Side-chain replacements in a minibinder against an HTH-type transcriptional regulator

The starting design was a helical minibinder of 93 residues, modelled against an HTH-type transcriptional regulator from Candidatus Altarchaeota.

Target sequence (possibly a single domain of the protein): MGKYNILNILNFQKKINIKKMEAIEEEFTEFFKILAKTYNVGDLQATVLSILYLEPKDMAMEEITEKTGYSLASISNTMKMLVALGIVRRVKKPGTKKVFFYMEKDLMRLNKNKIKAAYEHIIEPGKQMLPKIIEKYRNKVTDEKSKKKLMIIENYYFQMIQFDELLREMDKRLEQMSAENIKRLNI

Starting binder sequence: MVIYFIKFDIIEHEAKKSKKAKKKGKKQAKEFFKALQKEAKSYRKALKKELKKLKKAGKGNSEEGKRVKQSIKDVKLFVKYAKFLDEQFMSSS

This is the structural model for those sequences.
Amino acid sequence: MGKYNILNILNFQKKINIKKMEAIEEEFTEFFKILAKTYNVGDLQATVLSILYLEPKDMAMEEITEKTGYSLASISNTMKMLVALGIVRRVKKPGTKKVFFYMEKDLMRLNKNKIKAAYEHIIEPGKQMLPKIIEKYRNKVTDEKSKKKLMIIENYYFQMIQFDELLREMDKRLEQMSAENIKRLNI
Amino acid sequence: MVIYFIKFDIIEHEAKKSKKAKKKGKKQAKEFFKALQKEAKSYRKALKKELKKLKKAGKGNSEEGKRVKQSIKDVKLFVKYAKFLDEQFMSSS
């Protein structure tokens, strides 16, 4: 008669709840699907993002498949894409072969990471290379076609500098918004 | 706004797979930037209307007024940023 105590009941209910979405997760997912439909983002991606965003800890691939009801193959492919895009982080834990995933909760930081990548891979290489190319050929181009090509390169460089200023302004604003969000959480 | 940038990232990822996928991705990105501009225009209009109400009440320089002014600036900045992403994508070969 002592088989069922409150701890055993709570543990059993935890196991059952792992297999499907909680009511709050379902409601947030339906909201997020409405937003996603406006931008033609599929239900699979929207559901996965919603569940991961709400999960305070990392989540195993098996748990994602159980909560969403999508196939393991579909979830695996989606997670590979989301990790490649930097939206979701893959977490490997000692003592298991399972792969876990975590989504950043500060949405401003997700945007900052995209700006950082654009700066490192696009803007910074242009700032290092284009002044050297322009200087090298300034006195070497003699025909009108080559002079026009150099002018186009110079104009591209000036536009890149304007965009660098825009990216810096955006980054600064995102940092301020992130700090505001952290402050609200502490109040 | 976050769902917009996630979708744009997906478009960029898919576009790298083939020449046909790149053409489709450019069309999709153009459509999403157009939708962003329309939503931003509508939102800025509502914010300007709210700011006008606050100014009539003598609250243009209140905390509420400052927040509305900043929101108008933020929408402009985010649209400029989205335009850059669209132009970078459109110019890729």

On binder helix 1, I3, I6 and I10 met a largely hydrophobic target surface including F32, A36, M81 and I87, while binder D9 and E12 formed salt bridges with target K114. Helix 2 rested against target Y39. Helix 3 set L77, F78, Y81 and F84 along the target helix spanning F163 to M177. All structures and binding changes reported here were computational predictions, not experimental observations.

Mutant 1. With I to V at position 3 and L to D at position 85, predicted recognition of the target was poorer than in the starting design. Binder I3 had contacted target F32, A36 and Y39, whereas binder L85 had only grazed target K114. The mutant could not be placed reliably, so lost hydrophobic contact and an unfavorable new charge remained only possible causes.

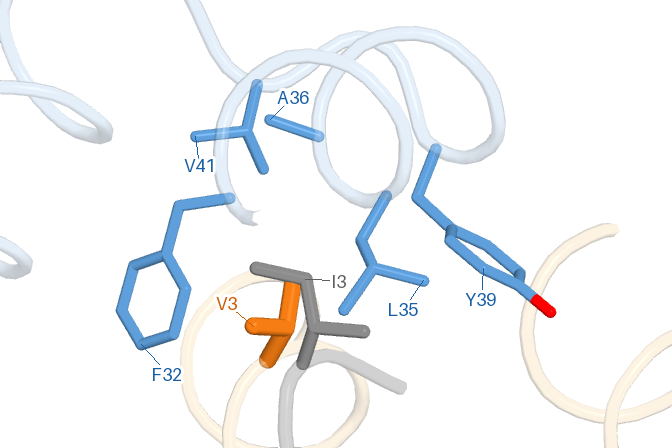
I to V at position 3 near target F32, A36 and Y39, with the old side chain gray, the new one orange and target residues blue. In every panel, a dashed line is a polar contact in that particular model; some don't hold up in repeat predictions, and the text doesn't count them.

Mutant 2. When E to R at position 39 was introduced, predicted binding stayed about the same. The glutamate had hydrogen-bonded to target Y39, and the arginine lay against that residue instead, while binder F78 lost contact with target M170 and M177. The hydrogen bond appeared dispensable, and the starting design remained the running best.

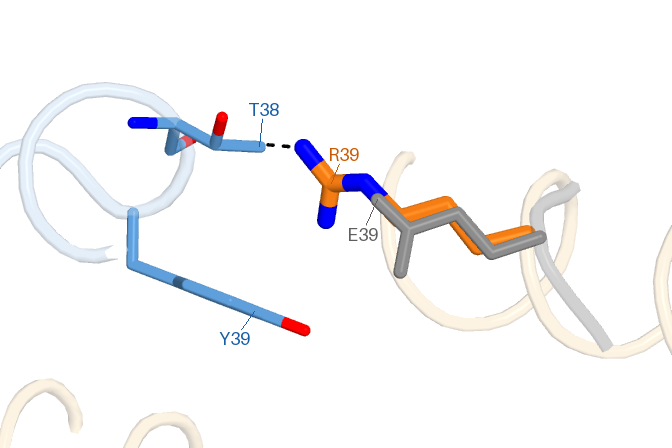
E to R at position 39, beside target T38 and Y39.

Mutant 3. Together, E to K at position 39, Y to R at position 81 and L to A at position 85 seemed to hurt modelled binding. Binder Y81 had sat among target I115, L167 and M170, nonpolar surroundings that would plausibly disfavor a charged arginine. However, no dependable bound structure emerged, and the replacements could not be judged separately.

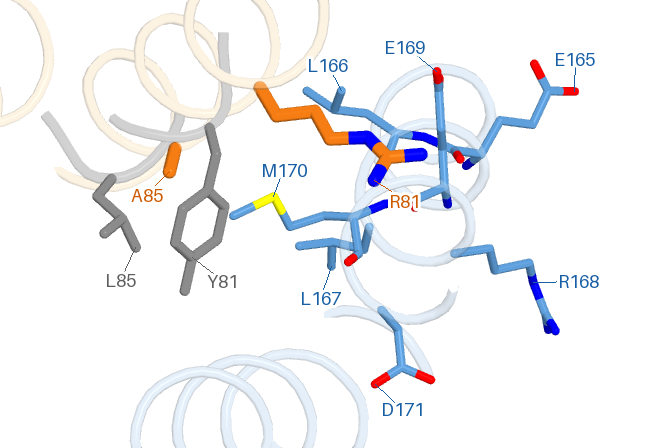
Y to R at position 81 and L to A at position 85, laid onto the earlier design's pose near target L166, L167 and M170.

Mutant 4. Once V to S at position 2, K to Y at position 7 and E to I at position 39 were made, the binder was expected to grip about as tightly as the running best. Binder S2 kept contact with target L107 and added a hydrogen bond to target N111. Position 7 switched its hydrogen bond from the backbone of target N40 to that of target F32, and reached target L35, A36 and L49. Binder I39 could not hydrogen-bond to target Y39. The new contacts brought no net benefit, and the mutant was set aside.

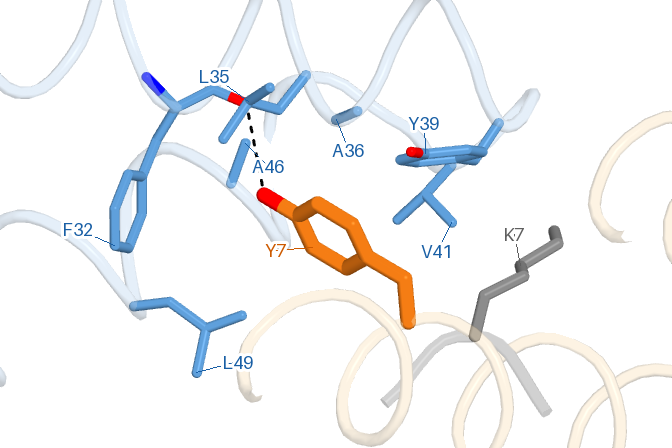
K to Y at position 7, among target F32, L35, A36, Y39, V41 and L49.

Mutant 5. For H to Y at position 13, L to M at position 36 and S to M at position 91, the result was improved predicted binding. Binder H13 had touched target M81, and the larger tyrosine also covered target A84 and L85. Binder M36 made no persistent contact, M91 skimmed target Y156, and binder Q88 newly met target I122. Wider hydrophobic coverage may have helped, although no replacement was isolated. All three were carried forward.

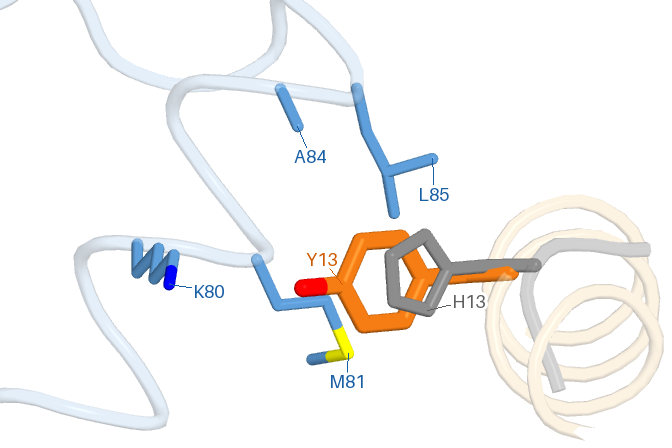
H to Y at position 13, beside target M81, A84 and L85.

Mutant 6. D to F at position 9 registered as a computed improvement on the running best and was retained. The aspartate's salt bridge to target K114 was lost, but the phenylalanine lay against target L85, N111 and K114. Binder Y81 also gained a hydrogen bond to target N111, and binder I6 shifted from target L49 to L110. A leucine and the aliphatic stem of a lysine apparently suited a large ring better than a carboxylate.

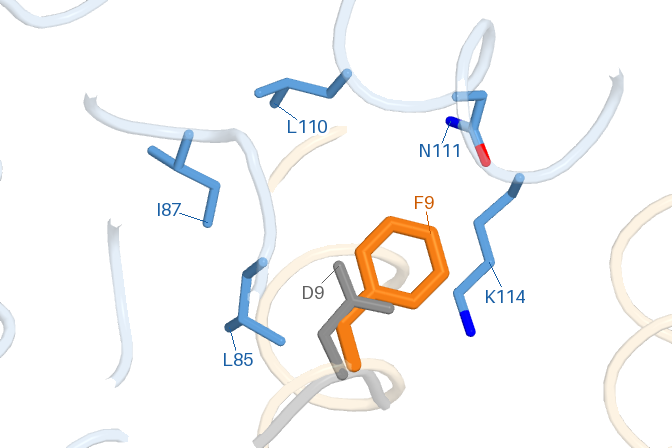
D to F at position 9, beside target L85, N111 and K114.

Mutant 7. The replacement of F to V at position 32 seemed to help predicted binding and was kept. Both side chains touched target Y39, but with valine present, binder A35 and M36 also reached that tyrosine and binder E39 re-formed its hydrogen bond to it. Less bulk may have let helix 2 settle closer.

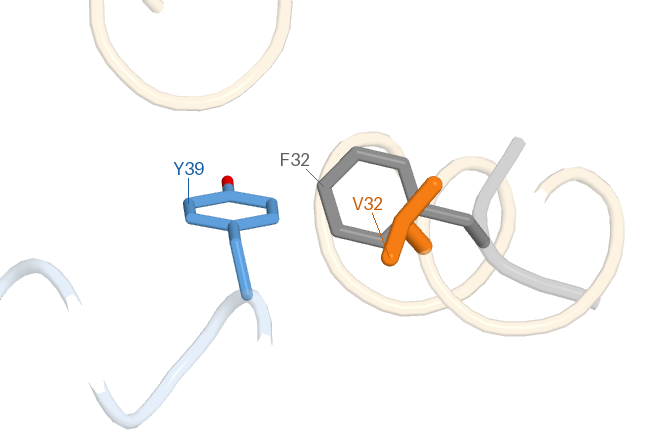
F to V at position 32, beside target Y39.

Mutant 8. With K to L at position 7, F to V at position 9 and L to S at position 77, predicted recognition was far poorer. Binder K7 had hydrogen-bonded to the backbone of target N40, binder F9 had covered target L85, L110 and K114, and binder L77 had met target E169, M170 and R173. The mutant's placement was uncertain, but disturbing helices 1 and 3 together probably removed too much support.

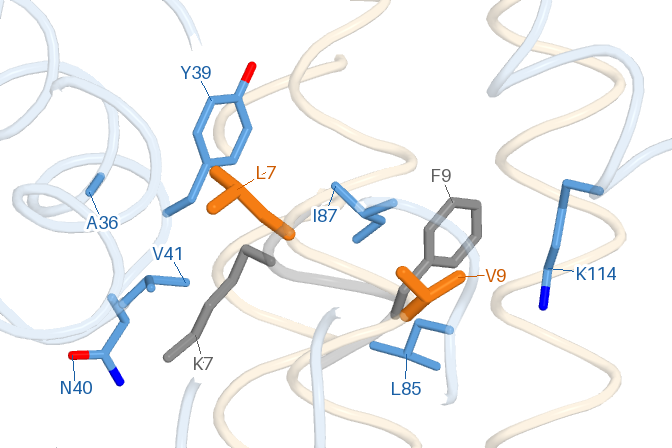
K to L at position 7 and F to V at position 9, near target N40, V41, L85 and K114.

Mutant 9. When Y to W at position 81 was introduced, computed binding changed little. Tryptophan preserved the hydrogen bond to target N111 and the contacts with target I115, L167 and M170, and extended to target K114 and F163. Elsewhere, binder D74 lost its packing against target R173. The site seemed to accept either hydrogen-bonding aromatic residue, and tyrosine stayed.

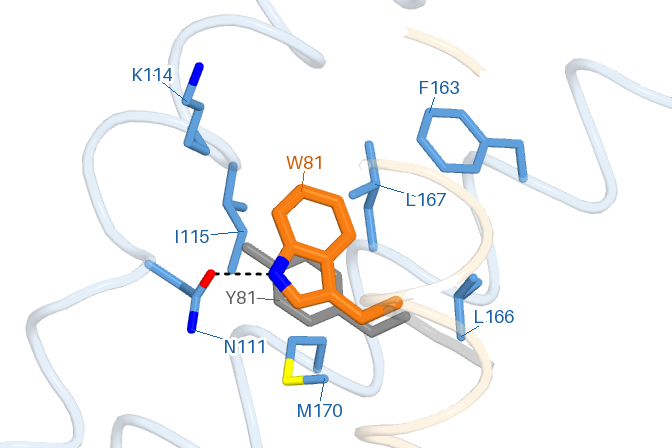
Y to W at position 81, among target N111, I115, F163, L167 and M170.

Mutant 10. Once F to L at position 9, E to Q at position 12 and L to R at position 77 were made, the predicted grip was far looser than that of the running best. Position 9 lost target L110, position 12 traded its salt bridge with target K114 for a hydrogen bond, and position 77 kept only target M170. Binder F78 and Y81 also lost contacts. Repulsion between the new arginine and target R173 was one possible contributor.

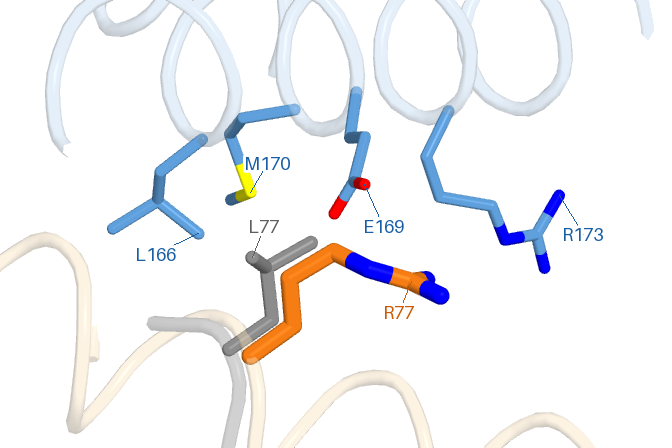
L to R at position 77, beside target E169, M170 and R173.

Mutant 11. For Y to H at position 13, V to A at position 32 and M to F at position 36, modelled binding held steady. Histidine kept target M81 and L85 but not A84. Binder A32 scarcely reached target Y39, while binder F36 maintained contact with it. Tyrosine at position 13 thus appeared nonessential in this combination. The running best was unchanged.

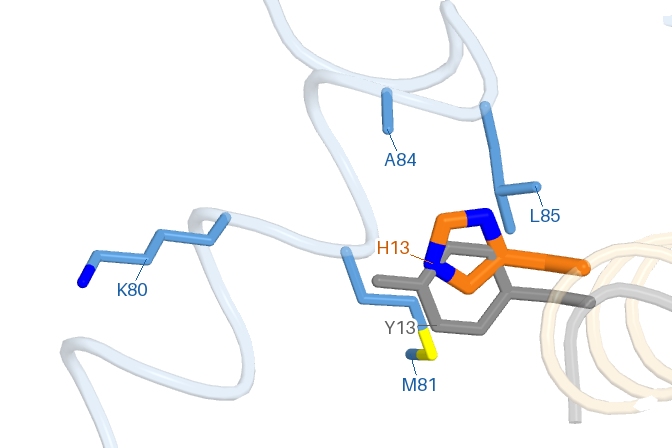
Y to H at position 13, beside target M81, A84 and L85.

Mutant 12. F to M at position 78 gave essentially no predicted change from the running best and was not kept. The ring had spanned target M170, L174 and M177, whereas methionine reached only M170, suggesting that the outer contacts contributed little.

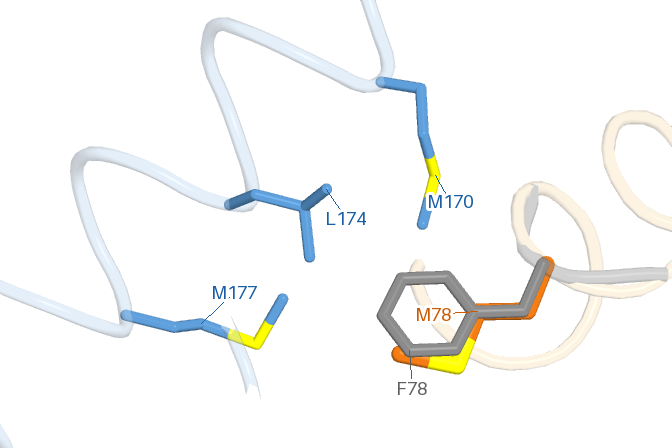
F to M at position 78, near target M170, L174 and M177.

Mutant 13. The pairing of I to F at position 3 with M to L at position 36 seemed to help computed binding, and both were carried forward. Position 3 kept target F32, L35 and A36 and exchanged target Y39 for V41 and L49. Binder L36, the original residue, only brushed target Y39, and binder I6 returned from target L110 to L49. The ring plausibly filled the hydrophobic patch more fully, although it was not tested alone.

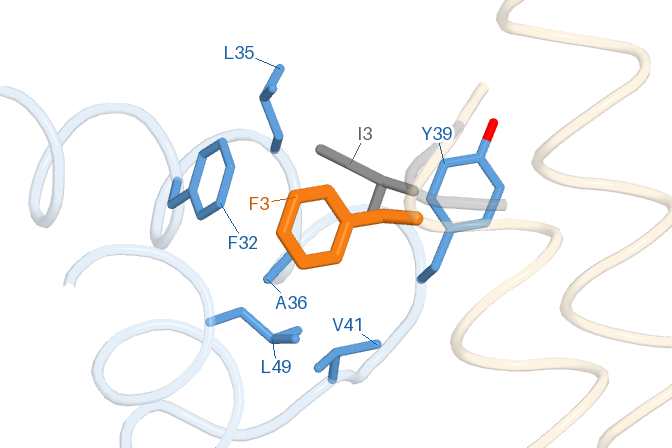
I to F at position 3, among target F32, L35, A36, V41 and L49.

Mutant 14. With F to I at position 9, predicted recognition was poorer. Isoleucine touched target L85 and I87 but no longer L110 or K114. Binder F5 took over those partners, while binder F78 lost target M170, L174 and M177. Hydrophobicity alone seemed insufficient at position 9 without the ring's reach.

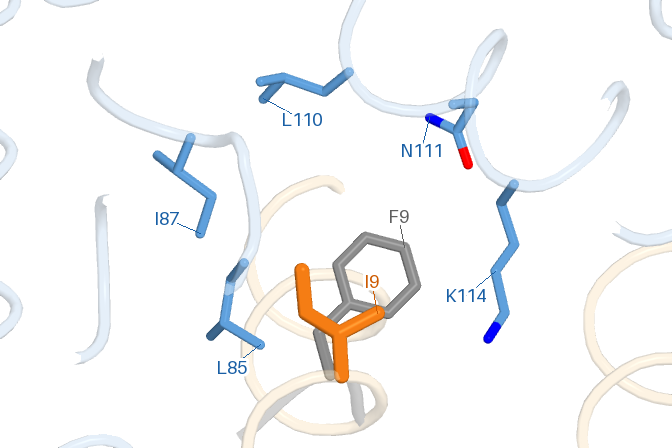
F to I at position 9, near target L85, I87, L110 and K114.

Mutant 15. When I to M at position 6 was introduced, modelled binding weakened. Methionine kept target L49 but exchanged target I87 for L110. Binder L85 lost target K114, although binder F3 gained target Y39. The branched, less flexible isoleucine may have fitted this site more snugly.

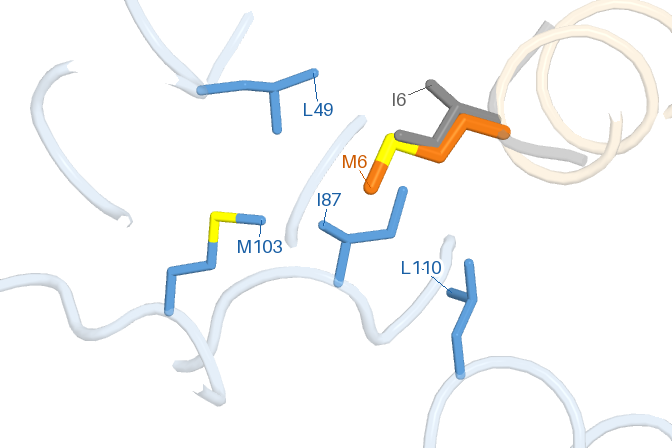
I to M at position 6, near target L49, I87 and L110.

Mutant 16. Once F to A at position 9, D to R at position 74 and E to D at position 87 were made, the binder was predicted to hold far more loosely than the running best. Alanine retained only target L85. Position 74 moved its salt bridge from target R173 to E180, and position 87 lost a marginal contact with target F163. Removal of the ring probably contributed, as in mutant 14, but its share could not be separated.

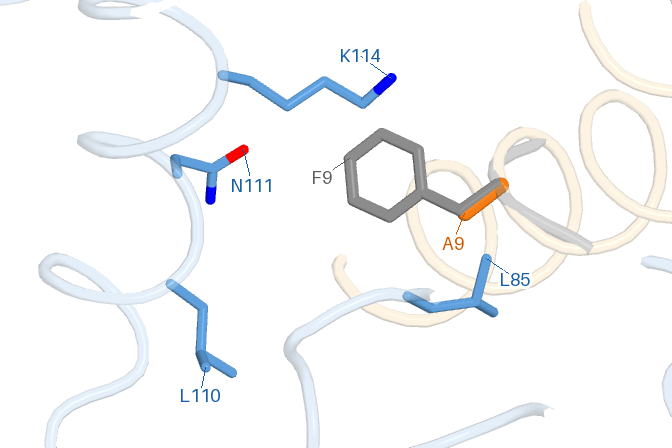
F to A at position 9, near target L85, L110 and K114.

The best design overall was mutant 13, which had a confidently modelled interface and was predicted to bind far better than the starting design. It carried I to F at position 3, D to F at position 9, H to Y at position 13, F to V at position 32 and S to M at position 91.

Final binder sequence: MVFYFIKFFIIEYEAKKSKKAKKKGKKQAKEVFKALQKEAKSYRKALKKELKKLKKAGKGNSEEGKRVKQSIKDVKLFVKYAKFLDEQFMMSS

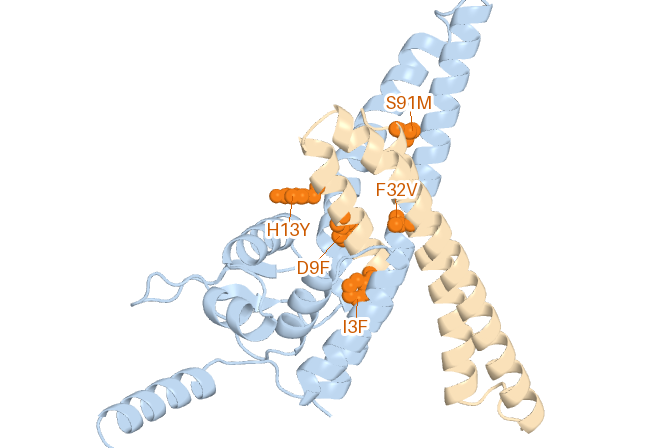
The whole final complex, with the target pale blue, the binder pale orange and side chains that differ from the start shown as orange spheres.

Overall, the predictions favored a hydrophobic face on binder helix 1, most clearly phenylalanine at position 9 against target L85, L110 and K114, and isoleucine at position 6 between target L49 and I87. Aromatic residues at positions 3 and 13 were favored within combinations. Beside target Y39, valine was preferred to phenylalanine at position 32, while position 39 tolerated change. On helix 3, facing the surface around target M170, the favored designs held leucine at position 77, with phenylalanine or methionine acceptable at 78 and tyrosine or tryptophan at 81. They also kept polar links from binder K7, E12 and D74 to target N40, K114 and R173, respectively. The predictions argued against smaller side chains at position 9 and methionine at 6 and, on evidence from combined replacements only, against serine or arginine at 77 and arginine at 74 or 81.